Q: What is the target, and where is its site?

A: It is a DUF465 domain-containing protein, and the site is a mostly helical surface. Every structure and binding effect here comes from computation, not measurement.

Q: The target sequence is: MFHEFRDEISVLKASNPHFDKIFEQHNQLDDDIKTAEQQNASDAEINQMKKQKLKLKDEIHAMIMEYKEQQKPKHV

The starting antibody Fv, numbered sequentially along each chain, is: VH: QITLKESGPTLVKPTQTLTLTCTFSGFSLSLNFFRVSWIRQPPGKALEWLALILFLNVQANNPSLKSRLTVTKDTSKNQVVLTMTNMDPVDTATYYCARYDYARKRIYWGQGTLVTVSS VL: DIQMTQSPSSLSTSVGDRVTITCRASQGIDDKLAWYQQKPGKAPKLLIYEASNLQSGVASRFSGSGSGTDFTFTISSLQPEDVATYFCQQKDRPPYTFGQGTKLEIK

This is the structural model for those sequences.
């Protein structure tokens, strides 16, 4: 997920506990969706998990973009 | 400090239903995603995975135990509950609950509780 | 169900020796294998996750390798505190079966 931002992710995971938490929640939810599919959980349950995963992915992306913006030189 | 503690009877008669409770401290089941497993170990024997439950009540049970197992949760009490019906002396084992922590790549185990099934 | 076969079932060797334990899965499990150490009266301790990744806080003398069906756990130089029973577990798909264990003793 977001392999093009590997360096940014590494920095944020080390420096921001909230980012680290939501990044690992996304990974956990990815595995839990696979387990739910293997156990033939309902489409409603799987879709709820996928929606939550998407929310986490969007938040992760937003935090990466904010970090990149903060790294840009400010105008003199 | 995340801890898990198994509680329930230590002696059960054959045919009775076993109910074990895993209580979490330092980790909220209502505020977090979770993956919790039950595992048992007969004295001197291999570990046997019994079941898991996810935060949305999605669960998997060991098919060798079929419908004898039910795993439920009570997030308001911060508990996961294992119910096992029709106990038999071969079910004598130490029962553990365990939670996987994806952030630390670590498993938090309870201390285990020995359940003896005898007439 | 995926059967996990560990070898050997017991092993007695000397401090400083290299220890090798193998685990074979009856079906492919990619790298979804964990290795545990268990001492009497204690819950298992995770040493290796995803076949080859050392858990934080675990001594560097422990290692794991393999993928697919054949996996190896190694202690590079046995220490007295390593006396324990070692288990593999596949974590690819339920039921998440364990190997039967390997009891490690010092001569």

The first step is heavy Leu54Ile with light Lys32Glu/Arg93Lys/Pro94Ala. Heavy Leu54 rests against target Asp32 and Thr35; the light residues at most graze the target. Better, worse or a tie?

A: Better, by prediction, so this becomes the incumbent. Heavy Ile54 trades target Thr35 for Met49, plausibly a better hydrophobic partner, and light Asp92 gains a salt bridge and backbone hydrogen bond with target Lys34. No substitution earns sole credit.

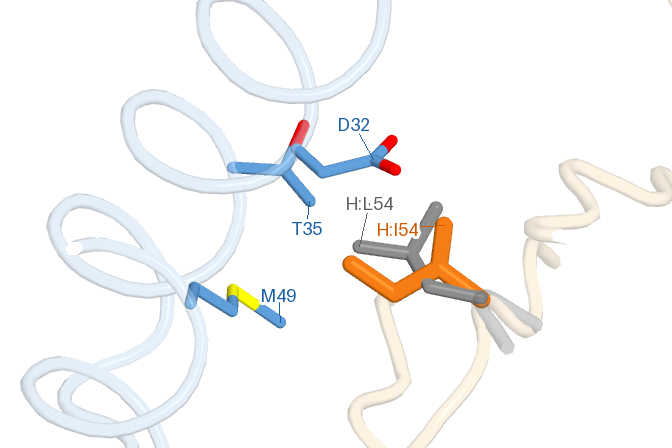
Heavy Leu54Ile, old side chain gray and new orange, with target Asp32, Thr35 and Met49 in blue. Throughout, dashed lines are the polar contacts of just the one model drawn; the description keeps to bonds found in a majority of the models.

Q: Would heavy Phe33His/Leu56Arg/Tyr102Phe with light Asp92Asn improve it? The originals contact target Leu29, Met49, Asp31 and Lys34, respectively.

A: Probably not; it looks far worse, with no reliable bound arrangement. Sacrificing hydrophobic packing, a hydroxyl and a salt bridge together may be too much.

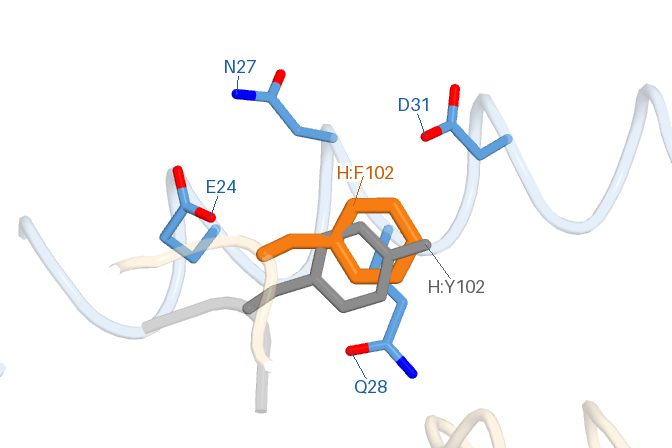
Heavy Tyr102Phe beside target Glu24, Asn27, Gln28 and Asp31.

Q: Would heavy Arg35Ile/Leu56Gln with light Tyr96Thr mature affinity? Heavy Arg35 salt-bridges target Asp32 and, like light Tyr96, hydrogen-bonds to target Thr35; heavy Leu56 touches target Gln48 and Met49.

A: No, predicted affinity erodes sharply, and placement is uncertain. Isoleucine cannot pair with a carboxylate, which may contribute.

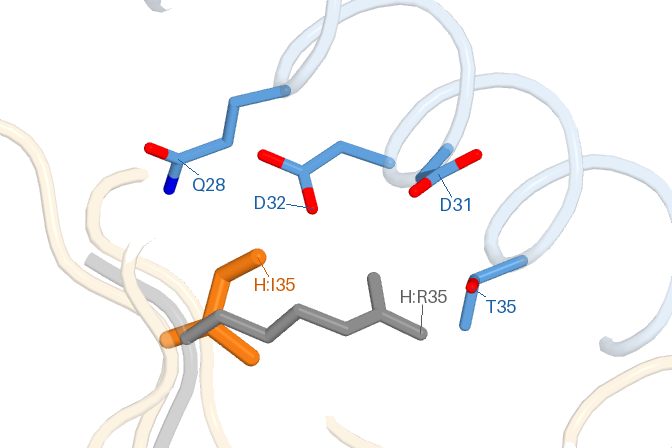
Heavy Arg35Ile, overlaid on the earlier pose, near target Asp32 and Thr35.

Q: Does heavy Ile54Leu/Arg104Glu/Arg106Thr with light Ala94Pro bind more tightly or loosely? Only heavy Ile54 has substantial contacts, with target Asp32 and Met49.

A: More loosely, in the model. Heavy Leu54 misses target Met49, heavy Tyr102 loses its hydrogen bond to target Asp31, and heavy Lys105 its bridge to target Glu24. Acidifying the position beside that lysine might distract it.

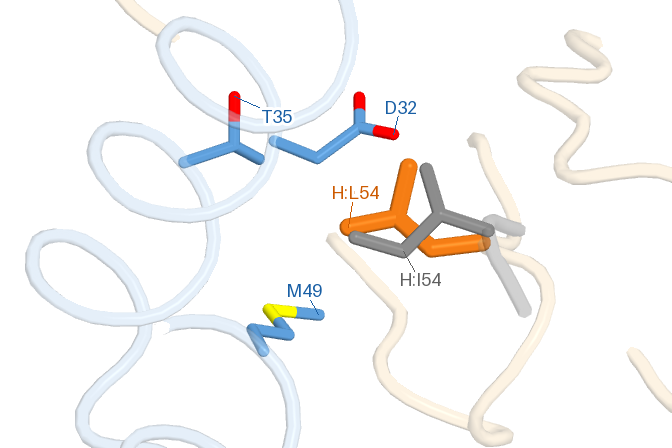
Heavy Ile54Leu with target Asp32, Thr35 and Met49.

Q: What happens with heavy Tyr100Asp/Arg106Thr and light Lys93Arg? Neither heavy residue has a lasting contact, and the lysine brushes target Gln38.

A: Binding probably improves, making this the incumbent. Light Arg93 grazes target Lys34 and Gln38. Heavy Phe55 gains target Met49, heavy Leu56 gains target Glu45, and heavy Lys105 switches to target Asp20, although some contacts fade. The benefit seems indirect, perhaps through loop shape.

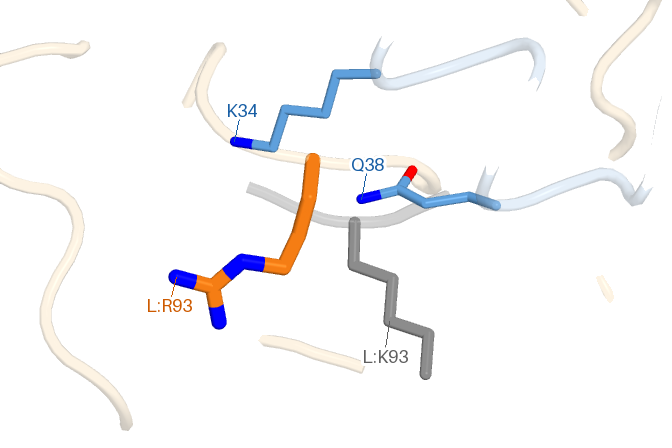
Light Lys93Arg with target Lys34 and Gln38.

Q: How would you tag heavy Phe34Leu/Leu56Ile/Tyr102Trp? The phenylalanine skims target Gln28, the leucine covers target Glu45, Gln48 and Met49, and the tyrosine hydrogen-bonds to target Asp31.

A: Worse, as modelled. Heavy Ile56 retains only target Met49, while heavy Trp102 exchanges the tyrosine's bond for a backbone hydrogen bond with target Gln28. Shape and hydroxyl placement may both matter.

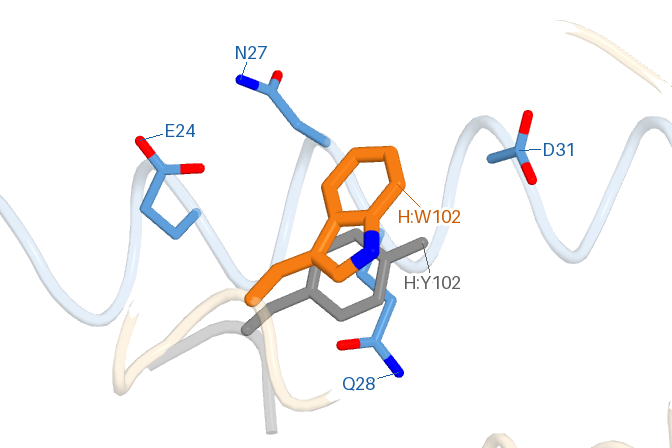
Heavy Tyr102Trp with target Asn27, Gln28 and Asp31.

Q: Would heavy Arg35His/Leu56Arg/Ala60Asn/Ala103Trp help? The originals meet target Asp32, Met49, Gln39 and Lys21, respectively.

A: Probably not; it looks far worse and finds no convincing fit. Histidine is short and mostly neutral, and enlarging two contacting alanines could cause crowding.

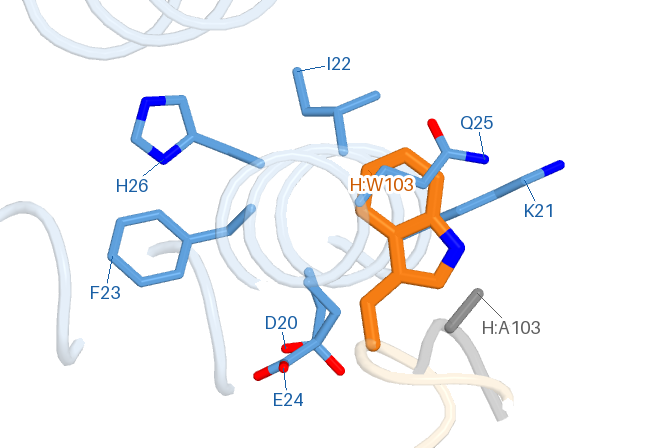
Heavy Ala103Trp, overlaid on the earlier pose, near target Asp20 through His26.

Q: Is heavy Phe33Ser/Arg35Tyr/Ala103Tyr affinity-maturing? Those positions currently touch target Gln52, Asp32 and Lys21.

A: No, computed affinity falls steeply, leaving no trustworthy contacts. Losing aromatic packing and a charge pair is a plausible cause.

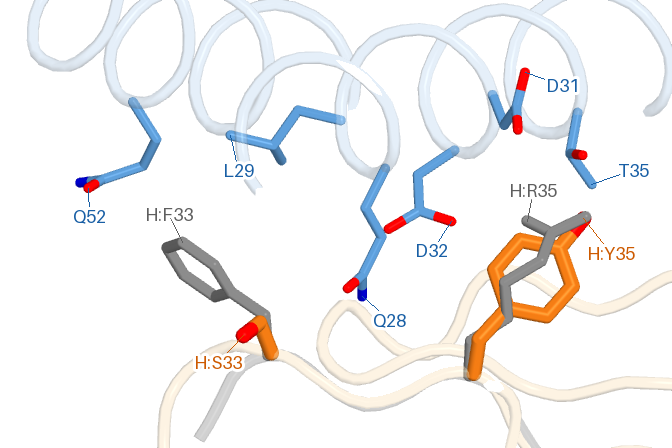
Heavy Phe33Ser/Arg35Tyr, overlaid on the earlier pose, near target Leu29, Asp32 and Gln52.

Q: Is heavy Leu56Lys/Val58Leu with light Ala94Tyr tighter or looser? The leucine covers target Glu45, Gln48 and Met49, the valine meets target Ala36 and Met49, and the alanine grazes target Gln38.

A: Looser than the incumbent, by prediction. Heavy Leu58 adds target Ala41 and light Tyr94 reaches target Thr35 and Gln39, but heavy Lys56 merely brushes target Gln48. Reduced packing around target Met49 may outweigh the gains.

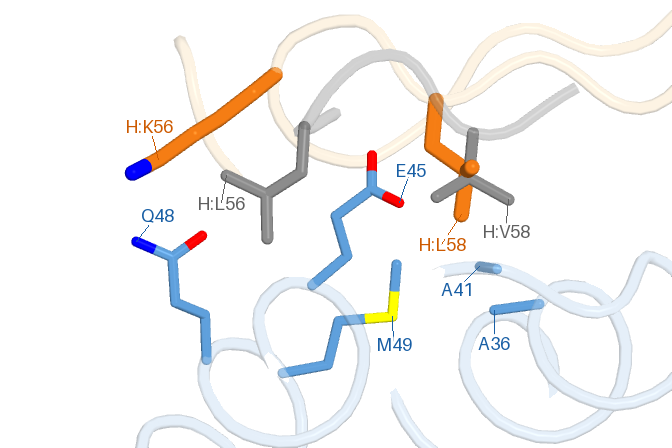
Heavy Leu56Lys/Val58Leu with target Ala36, Ala41, Gln48 and Met49.

Q: What follows from heavy Phe55Ser with light Asp92Glu/Tyr96Arg? The phenylalanine lies against target Leu29 and Met49, the aspartate bridges target Lys34, and the tyrosine skims target Thr35.

A: Binding probably deteriorates greatly, and no dependable complex emerges. Serine likely leaves that hydrophobic patch uncovered, though the light substitutions may also hurt.

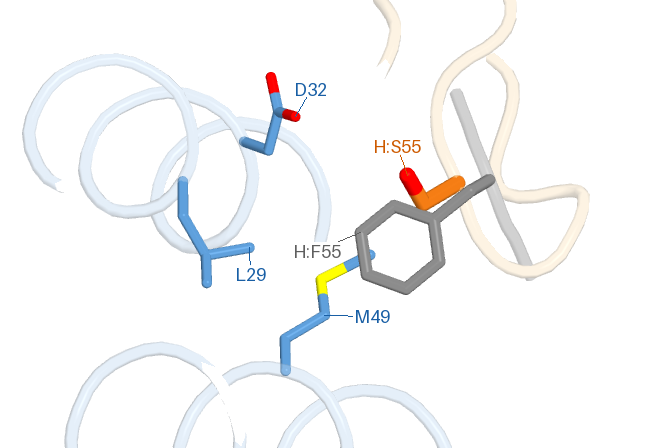
Heavy Phe55Ser with target Leu29, Asp32 and Met49.

Q: Next is heavy Asn32Tyr/Phe34Val/Ile54Leu with light Arg93Lys. Only the isoleucine is firmly engaged, against target Asp32 and Met49. Better, worse or a tie?

A: Far worse, as computed. Heavy Tyr32 reaches target Lys21, but heavy Leu54 leaves target Met49 for Thr35 and Ala36. The polar links to target Asp31 and Asp20 also disappear, probably adding to the cost.

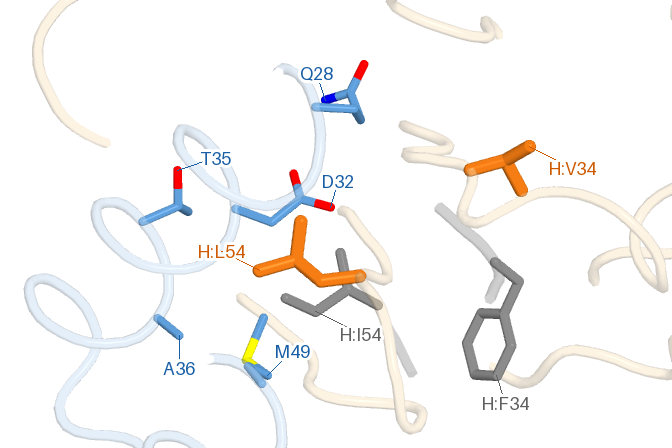
Heavy Phe34Val/Ile54Leu with target Gln28, Asp32 and Met49.

Q: Would heavy Val58Ile/Tyr102Phe with light Arg93Lys be better? The valine touches target Ala36 and Met49, the tyrosine lines target Glu24, Asn27, Gln28 and Asp31, and the arginine grazes target Lys34 and Gln38.

A: Probably not; it looks far worse. Heavy Ile58 adds target Ala41 and Glu45, but heavy Phe102 keeps only target Gln28 and Asp31, without the hydrogen bond. The missing hydroxyl is a leading suspect, though not isolated.

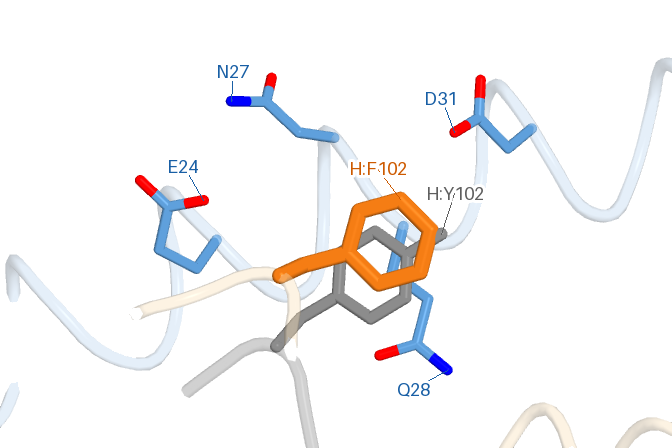
Heavy Tyr102Phe with target Glu24, Asn27, Gln28 and Asp31.

Q: Does heavy Arg35Lys/Val58Met/Tyr102Phe mature affinity? The originals engage target Asp32, Ala36 and Asp31, respectively.

A: No, expected affinity drops sharply, with no clear docking. Lysine preserves charge but lacks arginine's reach and forked hydrogen bonding; the absent hydroxyl could equally be responsible.

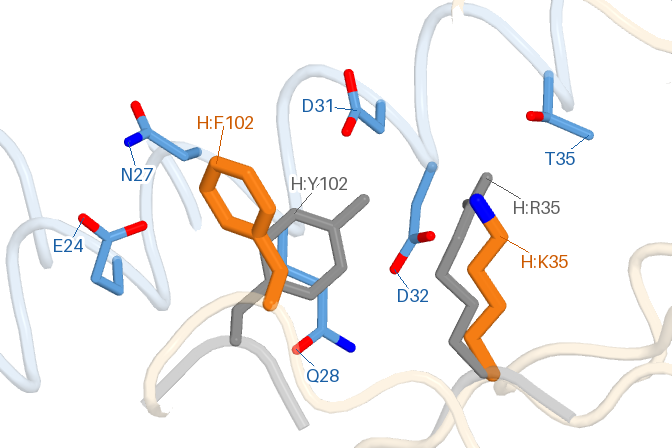
Heavy Arg35Lys/Tyr102Phe, overlaid on the earlier pose, near target Asp31 and Asp32.

Q: What does heavy Phe33Met/Arg35Ala/Val58Thr do? These positions contact target Gln52, Asp32 and Met49, respectively.

A: It is predicted to bind much more loosely, in no well-defined orientation. Alanine removes the salt bridge, and threonine may be too polar for its neighbors.

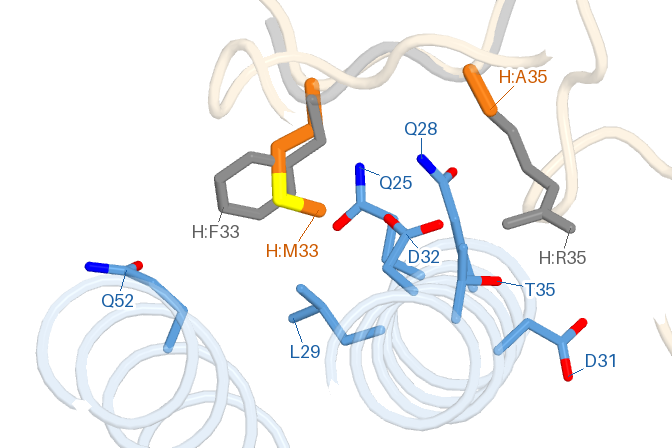
Heavy Phe33Met/Arg35Ala, overlaid on the earlier pose, near target Leu29, Asp32 and Gln52.

Q: What happens with light Asp30Ser/Gln55Ala/Arg93Lys? Only the arginine makes even glancing contact, with target Lys34 and Gln38.

A: Binding probably improves, and this becomes the incumbent. Light Lys93 just brushes target Gln38 and the other two remain unengaged, so contacts do not explain the gain.

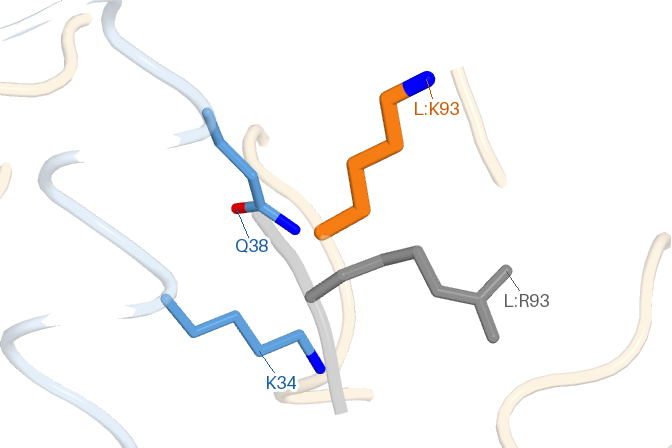
Light Arg93Lys with target Lys34 and Gln38.

Q: Which tag fits heavy Arg35Ser/Phe55Trp/Tyr102Phe? The arginine bridges target Asp32, the phenylalanine covers target Leu29, Asp32 and Met49, and the tyrosine bonds to target Asp31.

A: Far worse, by prediction, without a credible binding geometry. Two polar anchors are removed, and tryptophan may be too bulky.

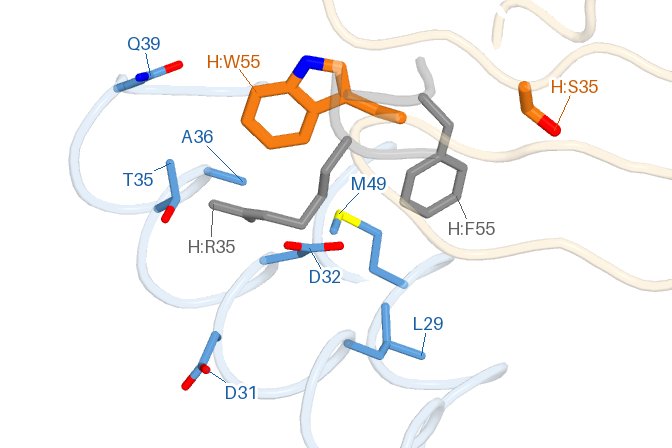
Heavy Arg35Ser/Phe55Trp with target Leu29, Asp32 and Met49.

Q: Which design is best overall?

A: The one carrying heavy Leu54Ile/Tyr100Asp/Arg106Thr and light Asp30Ser/Lys32Glu/Gln55Ala/Arg93Lys/Pro94Ala. It is predicted to bind far better than the start, with moderate confidence in its interface. Its sequence is: VH: QITLKESGPTLVKPTQTLTLTCTFSGFSLSLNFFRVSWIRQPPGKALEWLALIIFLNVQANNPSLKSRLTVTKDTSKNQVVLTMTNMDPVDTATYYCARDDYARKTIYWGQGTLVTVSS VL: DIQMTQSPSSLSTSVGDRVTITCRASQGISDELAWYQQKPGKAPKLLIYEASNLASGVASRFSGSGSGTDFTFTISSLQPEDVATYFCQQKDKAPYTFGQGTKLEIK

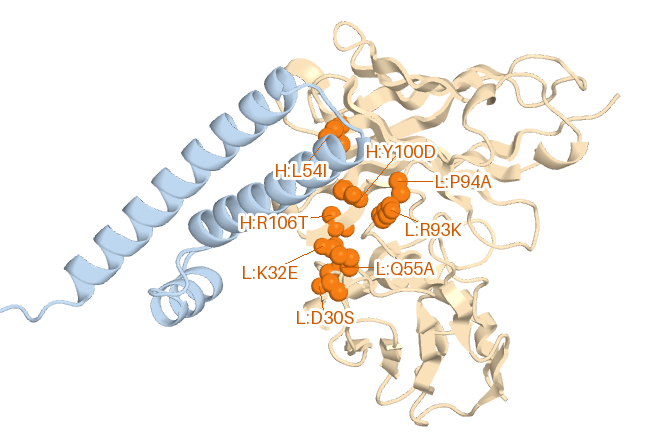
The final complex, target pale blue and binder pale orange, with side chains differing from the start as orange spheres.

Q: What does this target want from a binder?

A: The predictions favor polar partners for its acids: heavy Arg35 for target Asp32, the heavy Tyr102 hydroxyl for target Asp31, and heavy Lys105 for target Asp20. Acidic light Asp92 complements target Lys34. They also favor hydrophobic cover, with aromatic heavy Phe33 and Phe55 on target Leu29, and aliphatic heavy Ile54, Leu56 and Val58 around target Met49.

They disfavor variants that replace heavy Arg35 or Tyr102, or put polar side chains into that hydrophobic cluster, although grouped substitutions leave individual blame uncertain. Predicted gains come with subtle reshaping and peripheral changes that leave these anchors in place.